The site on the SpaA-like prealbumin fold domain of a Streptomyces protein posed a largely polar problem. It combined β-strands, in which acidic and hydroxyl side chains lay among a few hydrophobic ones, with a loop rich in polar and basic residues. Groups of this kind are well solvated by water, so an antibody that covers them must generally supply replacement partners of suitable charge and geometry.

The target sequence was: MTPTTGSLTLDKTDAKNGRPLAGAVFELWRESNDVPGLQTTGADPDTLTDAGCSTDGAGQCAFDDLPLGEYYLREIAVPEGYVLPANPVSGPFEVTEANSSEGVTVELSNKRGEPCKGKDCKDDTHKSTHA

The starting antibody Fv was: VH: EVQLVQSGAEVKKPGASVKVSCKASGYNITQLYMYWVRQAPGQGLEWIGEIHPLEDEENFNEKFKSRATLTVDTSTSTAYLELSSLRSEDTAVYYCARGPAMDYWGQGTLVTVSS VL: DIQMTQSPSSLSASVGDRVTITCKASQNIDIVVAWFQQKPGKAPKGLIRSASLLLSGVPSRFSGSGSGTDFTLTISSLQPEDFATYYCQQKYDGTLTFGQGTKVEIK

The two are predicted to dock like this:
């Protein structure tokens, strides 16, 4: 028996100029607790899949052979010079039998950070998640 | 099964505005850029602008920036181009196309501007 | 703005011929080039993205190549249904521009 599967493709760009943006890193989560939105912690979180991805030179991530269901993309790292969005979660994206052959396509972007200037710049030597 | 269906032909006088609709089906309109491109009779393709409804991002060809408005009504899955202060040189077929590769295009909407 | 210059502006060829169309960018745009086919009275149709990646449903006689500033669309064995105008397109630097088009006429 071969259950129907679908796909999800992400195209990632620079928000200002529209160029493909390589090196943005995403987790793919599957809705599994029937609570709207993405829950990554707690007693009954949604399911982190094994299908993480870093966008390639065309700015693309492809996720193939996905079981039908609802998915979220969570951006966990950005290329040098860019800012991780305050809300790094996108979705839900529904992979259905009706769209399984076409696949789900999503476009997202990142904004550049402002350069640090002068002697007031500090290298953040604390833990990375609070810089 | 992805389709983009545009509104019908329009005839306008110089100085008027036109609003062209593009109804999307077969995908979630909020997930991708929608592009607007026009083609004057016997001429090539000219980009007008683009909008990403979810990221609230818009980019315009500078030529149109002051006169063009792009919107999306997510409840009806319909994108709109409004072009104001029409001139005779705005006579063209106007197309919508979805991102990222412009793999699906609407059938086109002829807008004729004449006095 | 990045300009895309196509050559030739038009050509005539016979069924079975190999046809090449070139597109030159006014600056380095890496591989951020797409190609489109437009038949008279119809909306454009995508053929190729990222310089060389064939879109789904496009016949294998179409191919694309190039990087930087010089790009080529090739039809390996021209068919009667390939009578059309072809456009290259860039979306590299915040703007989207098309080449002026190349009309392919079948003898």
């Amino acid at each position: 028996m071969t259950p129907t599967t679908g796909s999800l493709t992400l195209d990632k760009t620079d928000a200002k100029n529209g160029r493909p943006l390589a090196g943005a890193v995403f987790e793919l989560w599957r809705e599994s607790n029937d609570v709207p939105g993405l829950q990554t912690t707690g007693a009954d979180p949604d399911t982190l899949t094994d299908a993480g991805c870093s966008t390639d030179g065309a700015g693309q991530c492809a996720f193939d052979d996905l079981p039908l269901g609802e998915y979220y993309l969570r951006e966990i790292a950005v290329p040098e010079g860019y800012v991780l969005p305050a809300n790094p979660v996108s979705g839900p994206f529904e992979v259905t039998e009706a769209n399984s052959s076409e696949g789900v396509t999503v476009e997202l972007s990142n904004k550049r950070g402002e350069p640090c200037k002068g002697k007031d710049c500090k290298d953040d030597t604390h833990k990375s998640t609070h810089a | 099964e992805v389709q983009l269906v545009q509104s019908g032909a329009e005839v306008k006088k110089p100085g008027a505005s036109v609003k062209v609709s593009c109804k999307a089906s077969g995908y979630n309109i909020t997930q991708l850029y929608m592009y607007w491109v026009r083609q004057a009779p016997g001429q090539g393709l000219e980009w007008i602008g683009e909008i990403h409804p979810l990221e609230d991002e818009e980019n315009f060809n500078e030529k149109f920036k002051s006169r063009a408005t792009l919107t999306v009504d997510t409840s009806t899955s319909t994108a709109y181009l409004e072009l104001s202060s029409l001139r005779s040189e705005d006579t063209a077929v106007y197309y919508c196309a979805r991102g990222p590769a412009m793999d699906y295009w609407g059938q086109g909407t002829l807008v004729t501007v004449s006095s | 703005d990045i300009q895309m210059t196509q050559s030739p502006s038009s050509l005539s060829a016979s069924v079975g011929d190999r046809v090449t169309i070139t597109c030159k960018a006014s600056q380095n745009i890496d591989i951020v080039v797409a190609w489109f086919q437009q038949k008279p009275g119809k909306a454009p149709k995508g053929l190729i993205r990222s310089a060389s990646l064939l879109l789904s449903g496009v016949p294998s006689r179409f191919s694309g190549s190039g990087s930087g500033t010089d790009f080529t669309l090739t039809i390996s064995s021209l068919q009667p249904e390939d009578f059309a105008t072809y456009y290259c397109q860039q979306k590299y630097d915040g703007t989207l521009t098309f080449g002026q088009g190349t009309k392919v006429e079948i003898k």

All structures and binding outcomes described here came from computation, and none was measured. Antibody residues carry the prefix H: or L: for the heavy or light chain and are numbered sequentially along each chain; unprefixed residues belong to the target.

In the starting model, CDR-H1 and CDR-H2 lay along the target strand from Thr105 to Ser109, and CDR-L3 met the loop around Asn17 and Arg19. Each mutant was made from the best design so far and compared with it.

The first mutant combined H:E55A, H:R98L, H:G99K and L:D93E, and came out far behind in the prediction. It could not be placed reliably on the target. Alanine could not reproduce the side-chain hydrogen bonding of H:Glu55 to Ser109, while the other three original residues had only grazed the target. The loss could not be assigned to any one mutation.

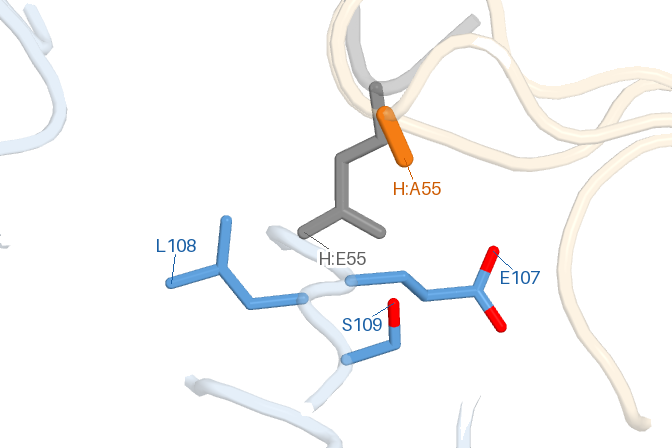
H:E55A is overlaid on the earlier pose near Glu107, Leu108 and Ser109, with the old side chain gray, the new one orange and target residues blue. In every panel, a dashed line is a polar contact in that particular model; only those that persist from model to model count as bonds in the text.

Together, H:L32M, H:Y104S, L:D93G and L:G94S were predicted to bind much more weakly. No dependable pose emerged. H:Leu32 had packed against Thr105, Val106 and Glu107, H:Tyr104 had hydrogen-bonded to Glu102, and L:Gly94 had paired its backbone with that of Asn17, so several parts of the interface were altered at once.

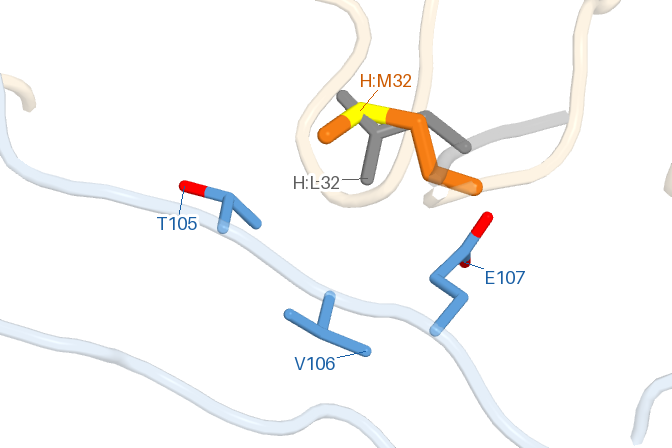
H:L32M is shown beside Thr105, Val106 and Glu107.

L:S50D, in CDR-L2, came out ahead in the prediction and was carried forward. The serine had brushed Ala58, and the aspartate brushed both Ala58 and Pro20. Such marginal contacts did not explain the gain.

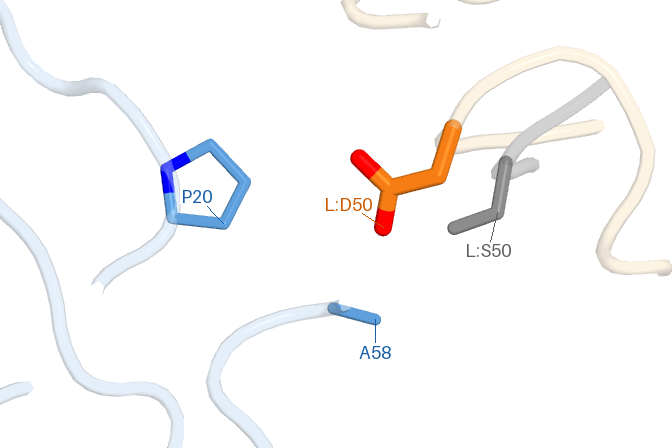
L:S50D is shown with Pro20 and Ala58.

L:G94E was computed to be highly unfavorable. The glycine in CDR-L3 had made a backbone hydrogen bond with Asn17, whereas the mutant had no trustworthy pose. Glycine permits close approach and unusual backbone angles, and adding a side chain may have interfered with either.

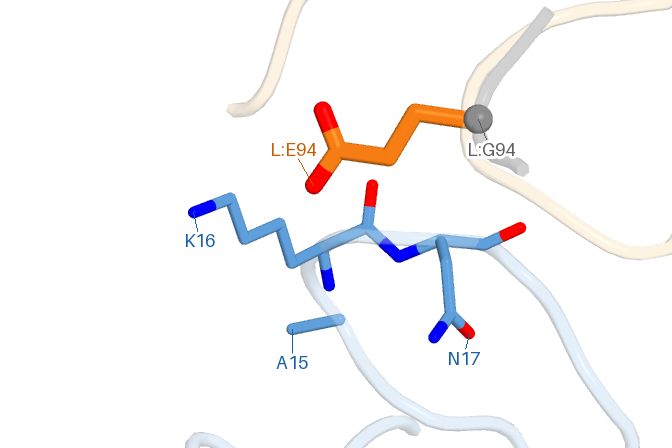
L:G94E is overlaid on the earlier pose beside Ala15, Lys16 and Asn17.

With H:Y104D, in CDR-H3, the design fell far behind in the prediction. The tyrosine had packed against Glu102 and hydrogen-bonded to it. Aspartate kept no consistent contact, and H:Val2 also lost its packing on Glu102. The shorter side chain probably lacked the necessary reach, and its charge was poorly suited to a neighboring carboxylate.

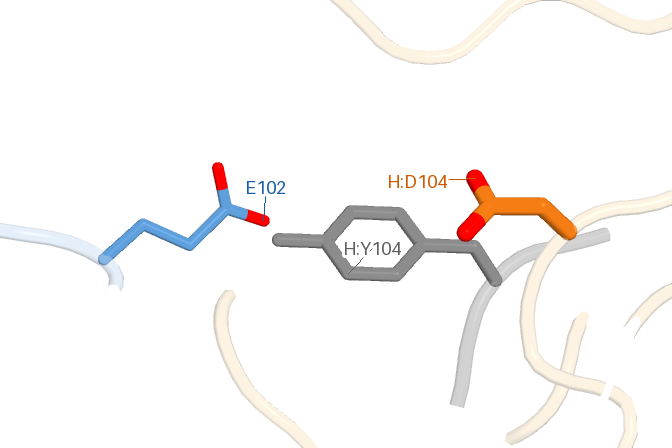
H:Y104D is shown near Glu102.

H:R98I, at the base of CDR-H3, was predicted to bind much more weakly. The arginine had touched Glu102 and Thr105 only lightly, and isoleucine made no lasting contact. H:Val2 left Glu102, while H:Asn28 gained a hydrogen bond to the Pro92 backbone and H:Leu54 met Ser90, suggesting a shifted pose. Arginine may have supported the CDR's shape or offset nearby negative charge, roles that a hydrocarbon side chain would fill poorly.

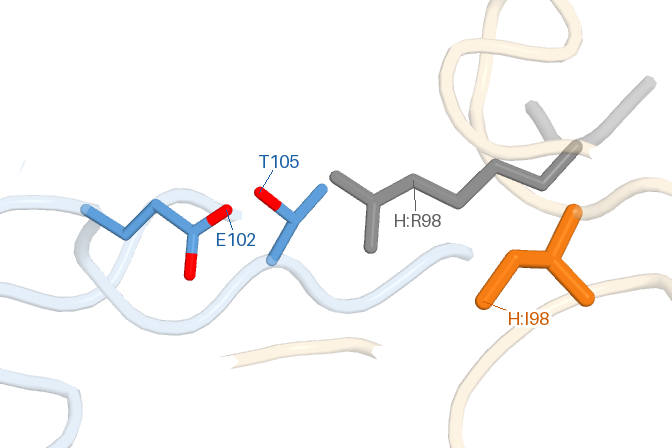
H:R98I is shown with Glu102 and Thr105.

The CDR-H2 mutation H:E55H was computed to be strongly unfavorable. Glutamate had packed on Leu108 and Ser109 and hydrogen-bonded to both the backbone and the side chain of Ser109. Histidine retained only the Leu108 packing, and the distant contacts of H:Val2 and H:Tyr104 with Glu102 also disappeared. A flexible carboxylate, able to accept from both an amide and a hydroxyl, appeared to suit this position.

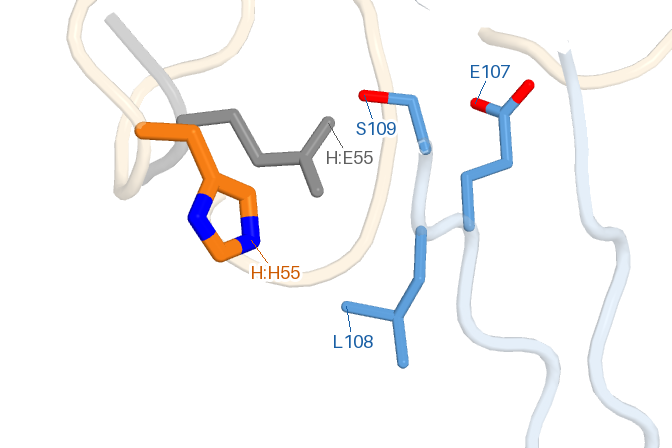
H:E55H is shown beside Glu107, Leu108 and Ser109.

The framework mutation L:R49Q came out far behind in the prediction. Arginine had formed a salt bridge with Asp11, which neutral glutamine could not replace, and the mutant found no reliable placement. This suggested that the charge pair helped to position the antibody.

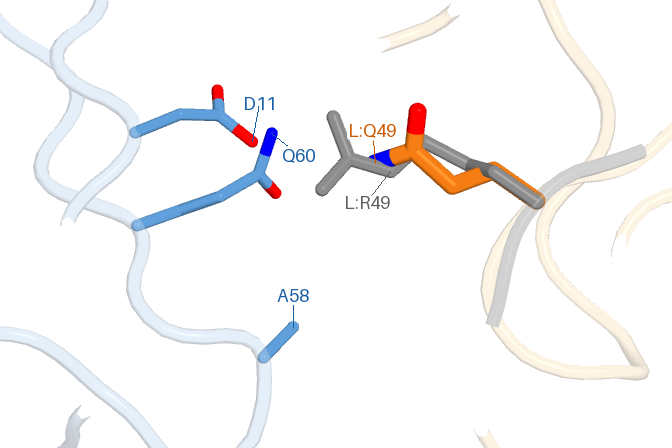
L:R49Q is overlaid on the earlier pose near Asp11, Ala58 and Gln60.

A mutant carrying H:L32K, L:R49N, L:D93Y and L:G94A was predicted to bind far more weakly. Its pose was uncertain. It put a charge where leucine had packed against the strand, removed the cationic partner of Asp11, and enlarged two CDR-L3 residues beside Asn17. Any of these could have contributed.

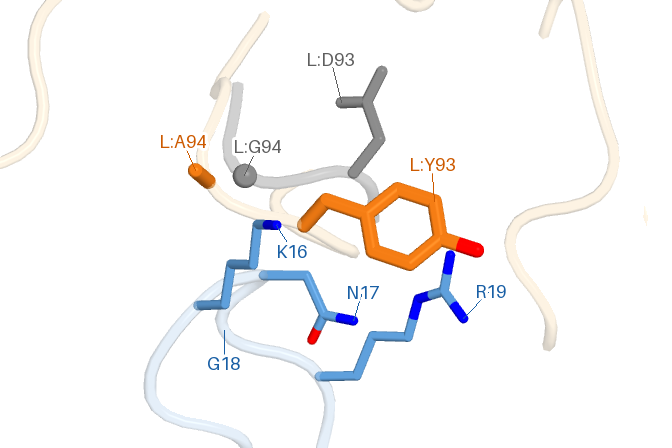
L:D93Y and L:G94A are overlaid on the earlier pose beside Lys16, Asn17, Gly18 and Arg19.

The combination of H:E55I, L:D50L, L:K91A and L:G94E was computed to be very unfavorable. Again no credible pose was obtained. Isoleucine offered Ser109 no polar side chain, and L:G94E had already caused a large predicted loss alone. Little could therefore be learned about L:Asp50 or L:Lys91, which had only skimmed the target.

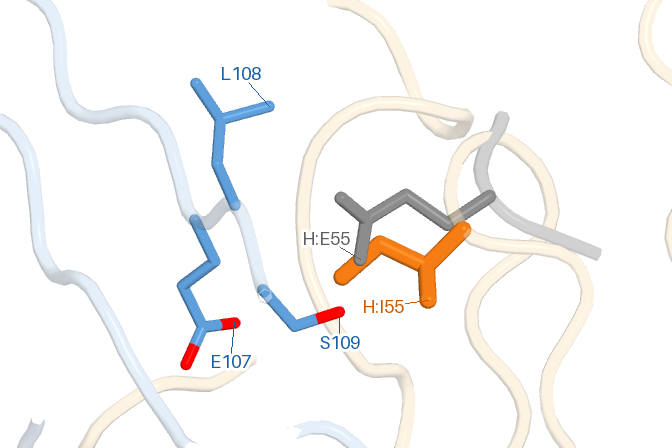
H:E55I is overlaid on the earlier pose near Glu107, Leu108 and Ser109.

H:E55T came out far behind in the prediction. Threonine kept none of the glutamate's contacts with Leu108 and Ser109. H:Pro100 also lost its packing on Asp11, and H:Val2 and H:Tyr104 lost their contacts with Glu102. As with histidine, polarity alone seemed insufficient without the reach and charge of glutamate.

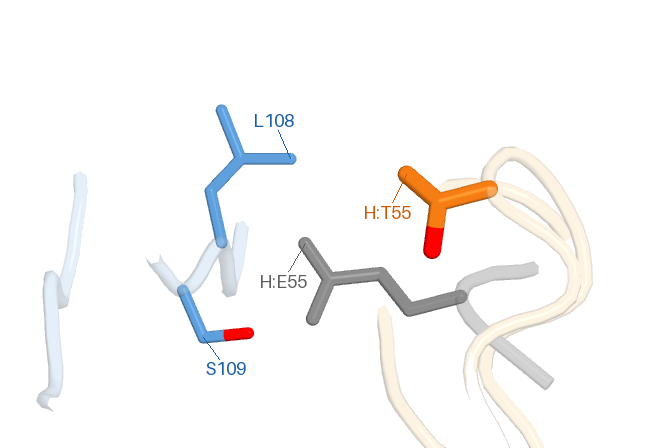
H:E55T is shown with Leu108 and Ser109.

H:Y35W, in CDR-H1, was predicted to bind more weakly. The tyrosine had made no persistent target contact, and tryptophan merely grazed Glu107. The contacts gave no clear cause, although the larger ring may have crowded neighboring antibody residues.

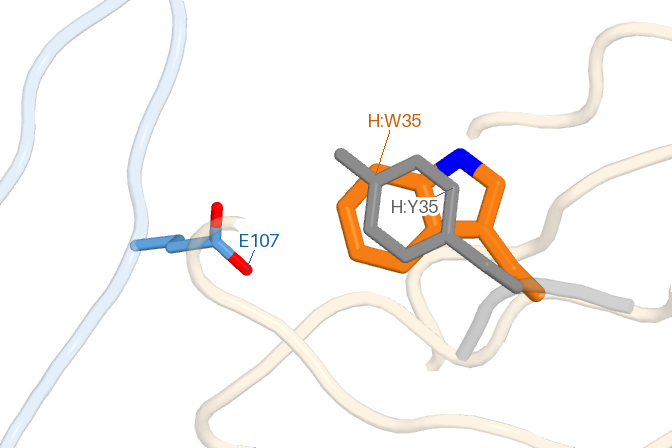
H:Y35W is shown near Glu107.

H:Q31N, also in CDR-H1, was predicted to bind more tightly and joined L:S50D in the best design so far. Asparagine preserved the glutamine's packing on Phe93 and its backbone hydrogen bond with Glu107, and added packing on Val106, a contact that glutamine had also made in the starting model. The shorter amide may have fitted more snugly against this hydrophobic patch.

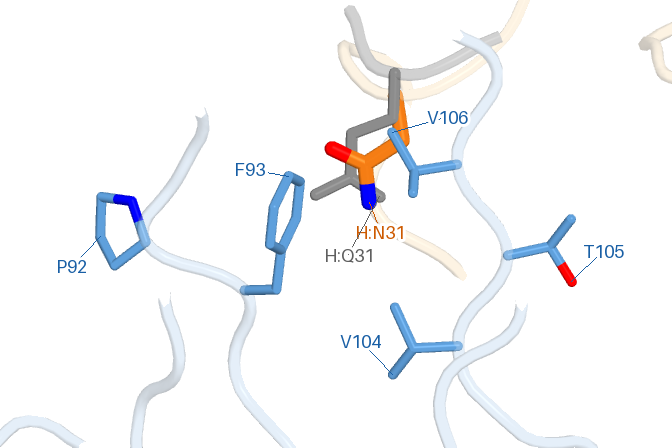
H:Q31N is shown with Pro92, Phe93, Val104, Thr105 and Val106.

The mutant combining H:Y33K, L:V33L, L:D50S and L:K91D came out ahead in the prediction, and all four mutations were retained. Where L:Lys91 had just touched Asn17 and Gly18, aspartate packed on both and hydrogen-bonded to the Gly18 backbone through its own backbone and its side chain. H:Lys33 kept the tyrosine's backbone hydrogen bond to Glu107 and added packing there, bringing a positive charge near an acid, though no salt bridge was seen. Neither L:Val33 nor L:Leu33 held a target contact, and the return to L:Ser50 gave up packing that aspartate had by then made on Pro20.

Elsewhere, H:His52 gained packing on Glu107, and L:Tyr92 exchanged packing on Asn17 for backbone hydrogen bonds to Asn17 and Arg19. The L:Asp30 salt bridge with Arg19 and the L:Ile31 contact with Pro20 were lost. Closer backbone pairing with the loop was a plausible source of the gain, but no mutation was tested separately.

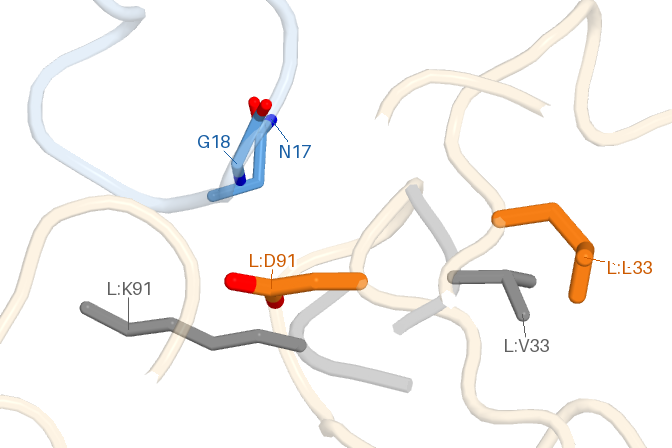
L:K91D and L:V33L are shown with Asn17 and Gly18.

H:N59T, in CDR-H2, came out about level in the prediction and was not adopted. Asparagine had hydrogen-bonded to the Ala15 backbone, whereas threonine made no regular contact. That bond evidently contributed little, perhaps because water could replace it.

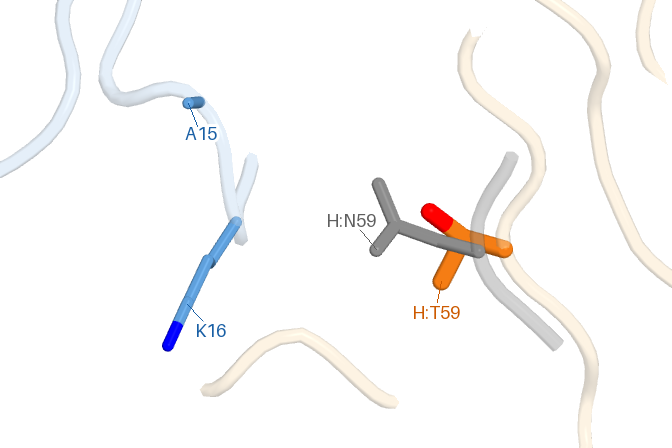
H:N59T is shown near Ala15 and Lys16.

L:R49Q, tested on this newer background, was computed to be unfavorable. The Asp11 salt bridge vanished, as did the backbone hydrogen bond from L:Tyr92 to Arg19, while H:Leu54 gained packing on Leu108 and L:Asp30 regained its salt bridge with Arg19. The penalty was smaller than before, possibly because the remodeled interface held the pose better.

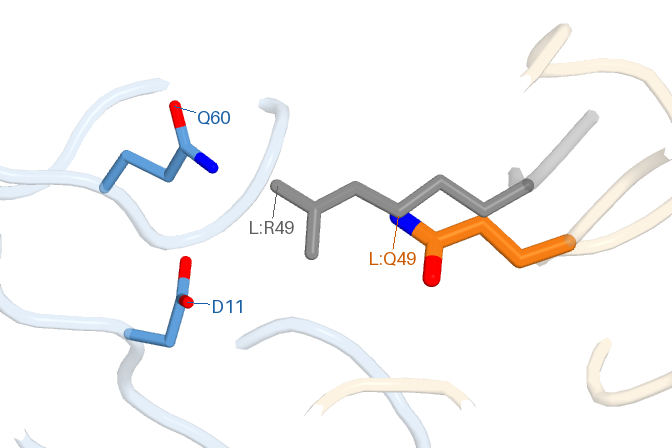
L:R49Q is shown with Asp11 and Gln60.

Introducing H:L32P, H:Y104N, L:R49N and L:Y92F left the design far behind in the prediction. No convincing pose remained. Proline removed a backbone amide hydrogen and constrained the segment lying against Thr105 to Glu107, and Asp11 again lost its charged partner. H:Tyr104 had by then only grazed Glu102, and phenylalanine could in principle have kept the backbone bonds of L:Tyr92, but the individual effects were unresolved.

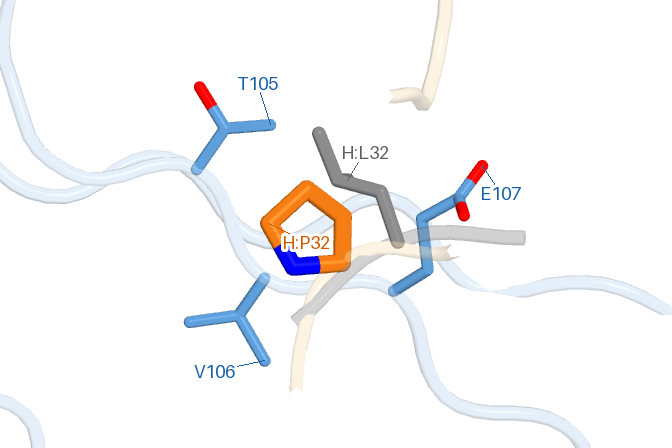
H:L32P is shown beside Thr105, Val106 and Glu107.

The best design overall carried H:Q31N, H:Y33K, L:V33L and L:K91D, with L:Ser50 restored. It came out far ahead of the starting antibody in the prediction, with a confidently modeled interface.

Its sequence was: VH: EVQLVQSGAEVKKPGASVKVSCKASGYNITNLKMYWVRQAPGQGLEWIGEIHPLEDEENFNEKFKSRATLTVDTSTSTAYLELSSLRSEDTAVYYCARGPAMDYWGQGTLVTVSS VL: DIQMTQSPSSLSASVGDRVTITCKASQNIDIVLAWFQQKPGKAPKGLIRSASLLLSGVPSRFSGSGSGTDFTLTISSLQPEDFATYYCQQDYDGTLTFGQGTKVEIK

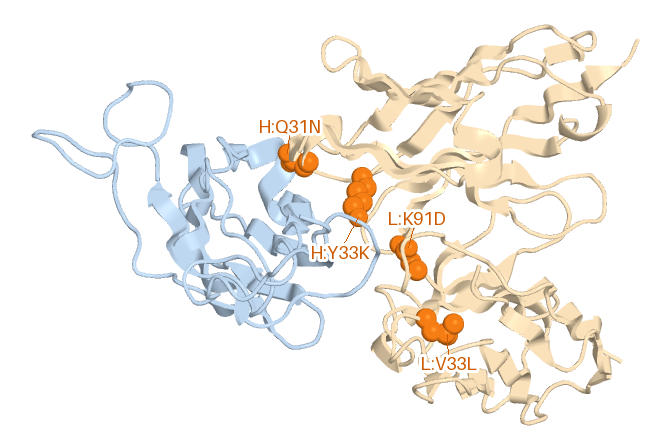
The final complex is shown with the target pale blue, the antibody pale orange and the side chains that differ from the start as orange spheres.

Overall, the predictions favored a binder that engaged the backbone of both the target strand and the loop. On the strand, they favored compact H:Asn31 against Phe93 and Val106, with backbone hydrogen bonds from H:Asn31 and H:Lys33 to Glu107, and the long carboxylate of H:Glu55 at Ser109. Hydrophobic packing by H:Leu32 and H:Pro100 accompanied these contacts, though neither was tested alone. Asp11 called for a cation, supplied by L:Arg49. At the loop from Asn17 to Arg19, the preferred arrangement had short, acidic L:Asp91, supported only as part of a combination, beside the backbone of L:Tyr92 and an unchanged L:Gly94.

The predictions argued against shortening or neutralizing H:Glu55, removing the charge of L:Arg49 or H:Arg98, placing an acid at H:Tyr104 or L:Gly94, and enlarging H:Tyr35. The hydrogen bond of H:Asn59 appeared dispensable, whereas some residues with little direct contact were best left unchanged.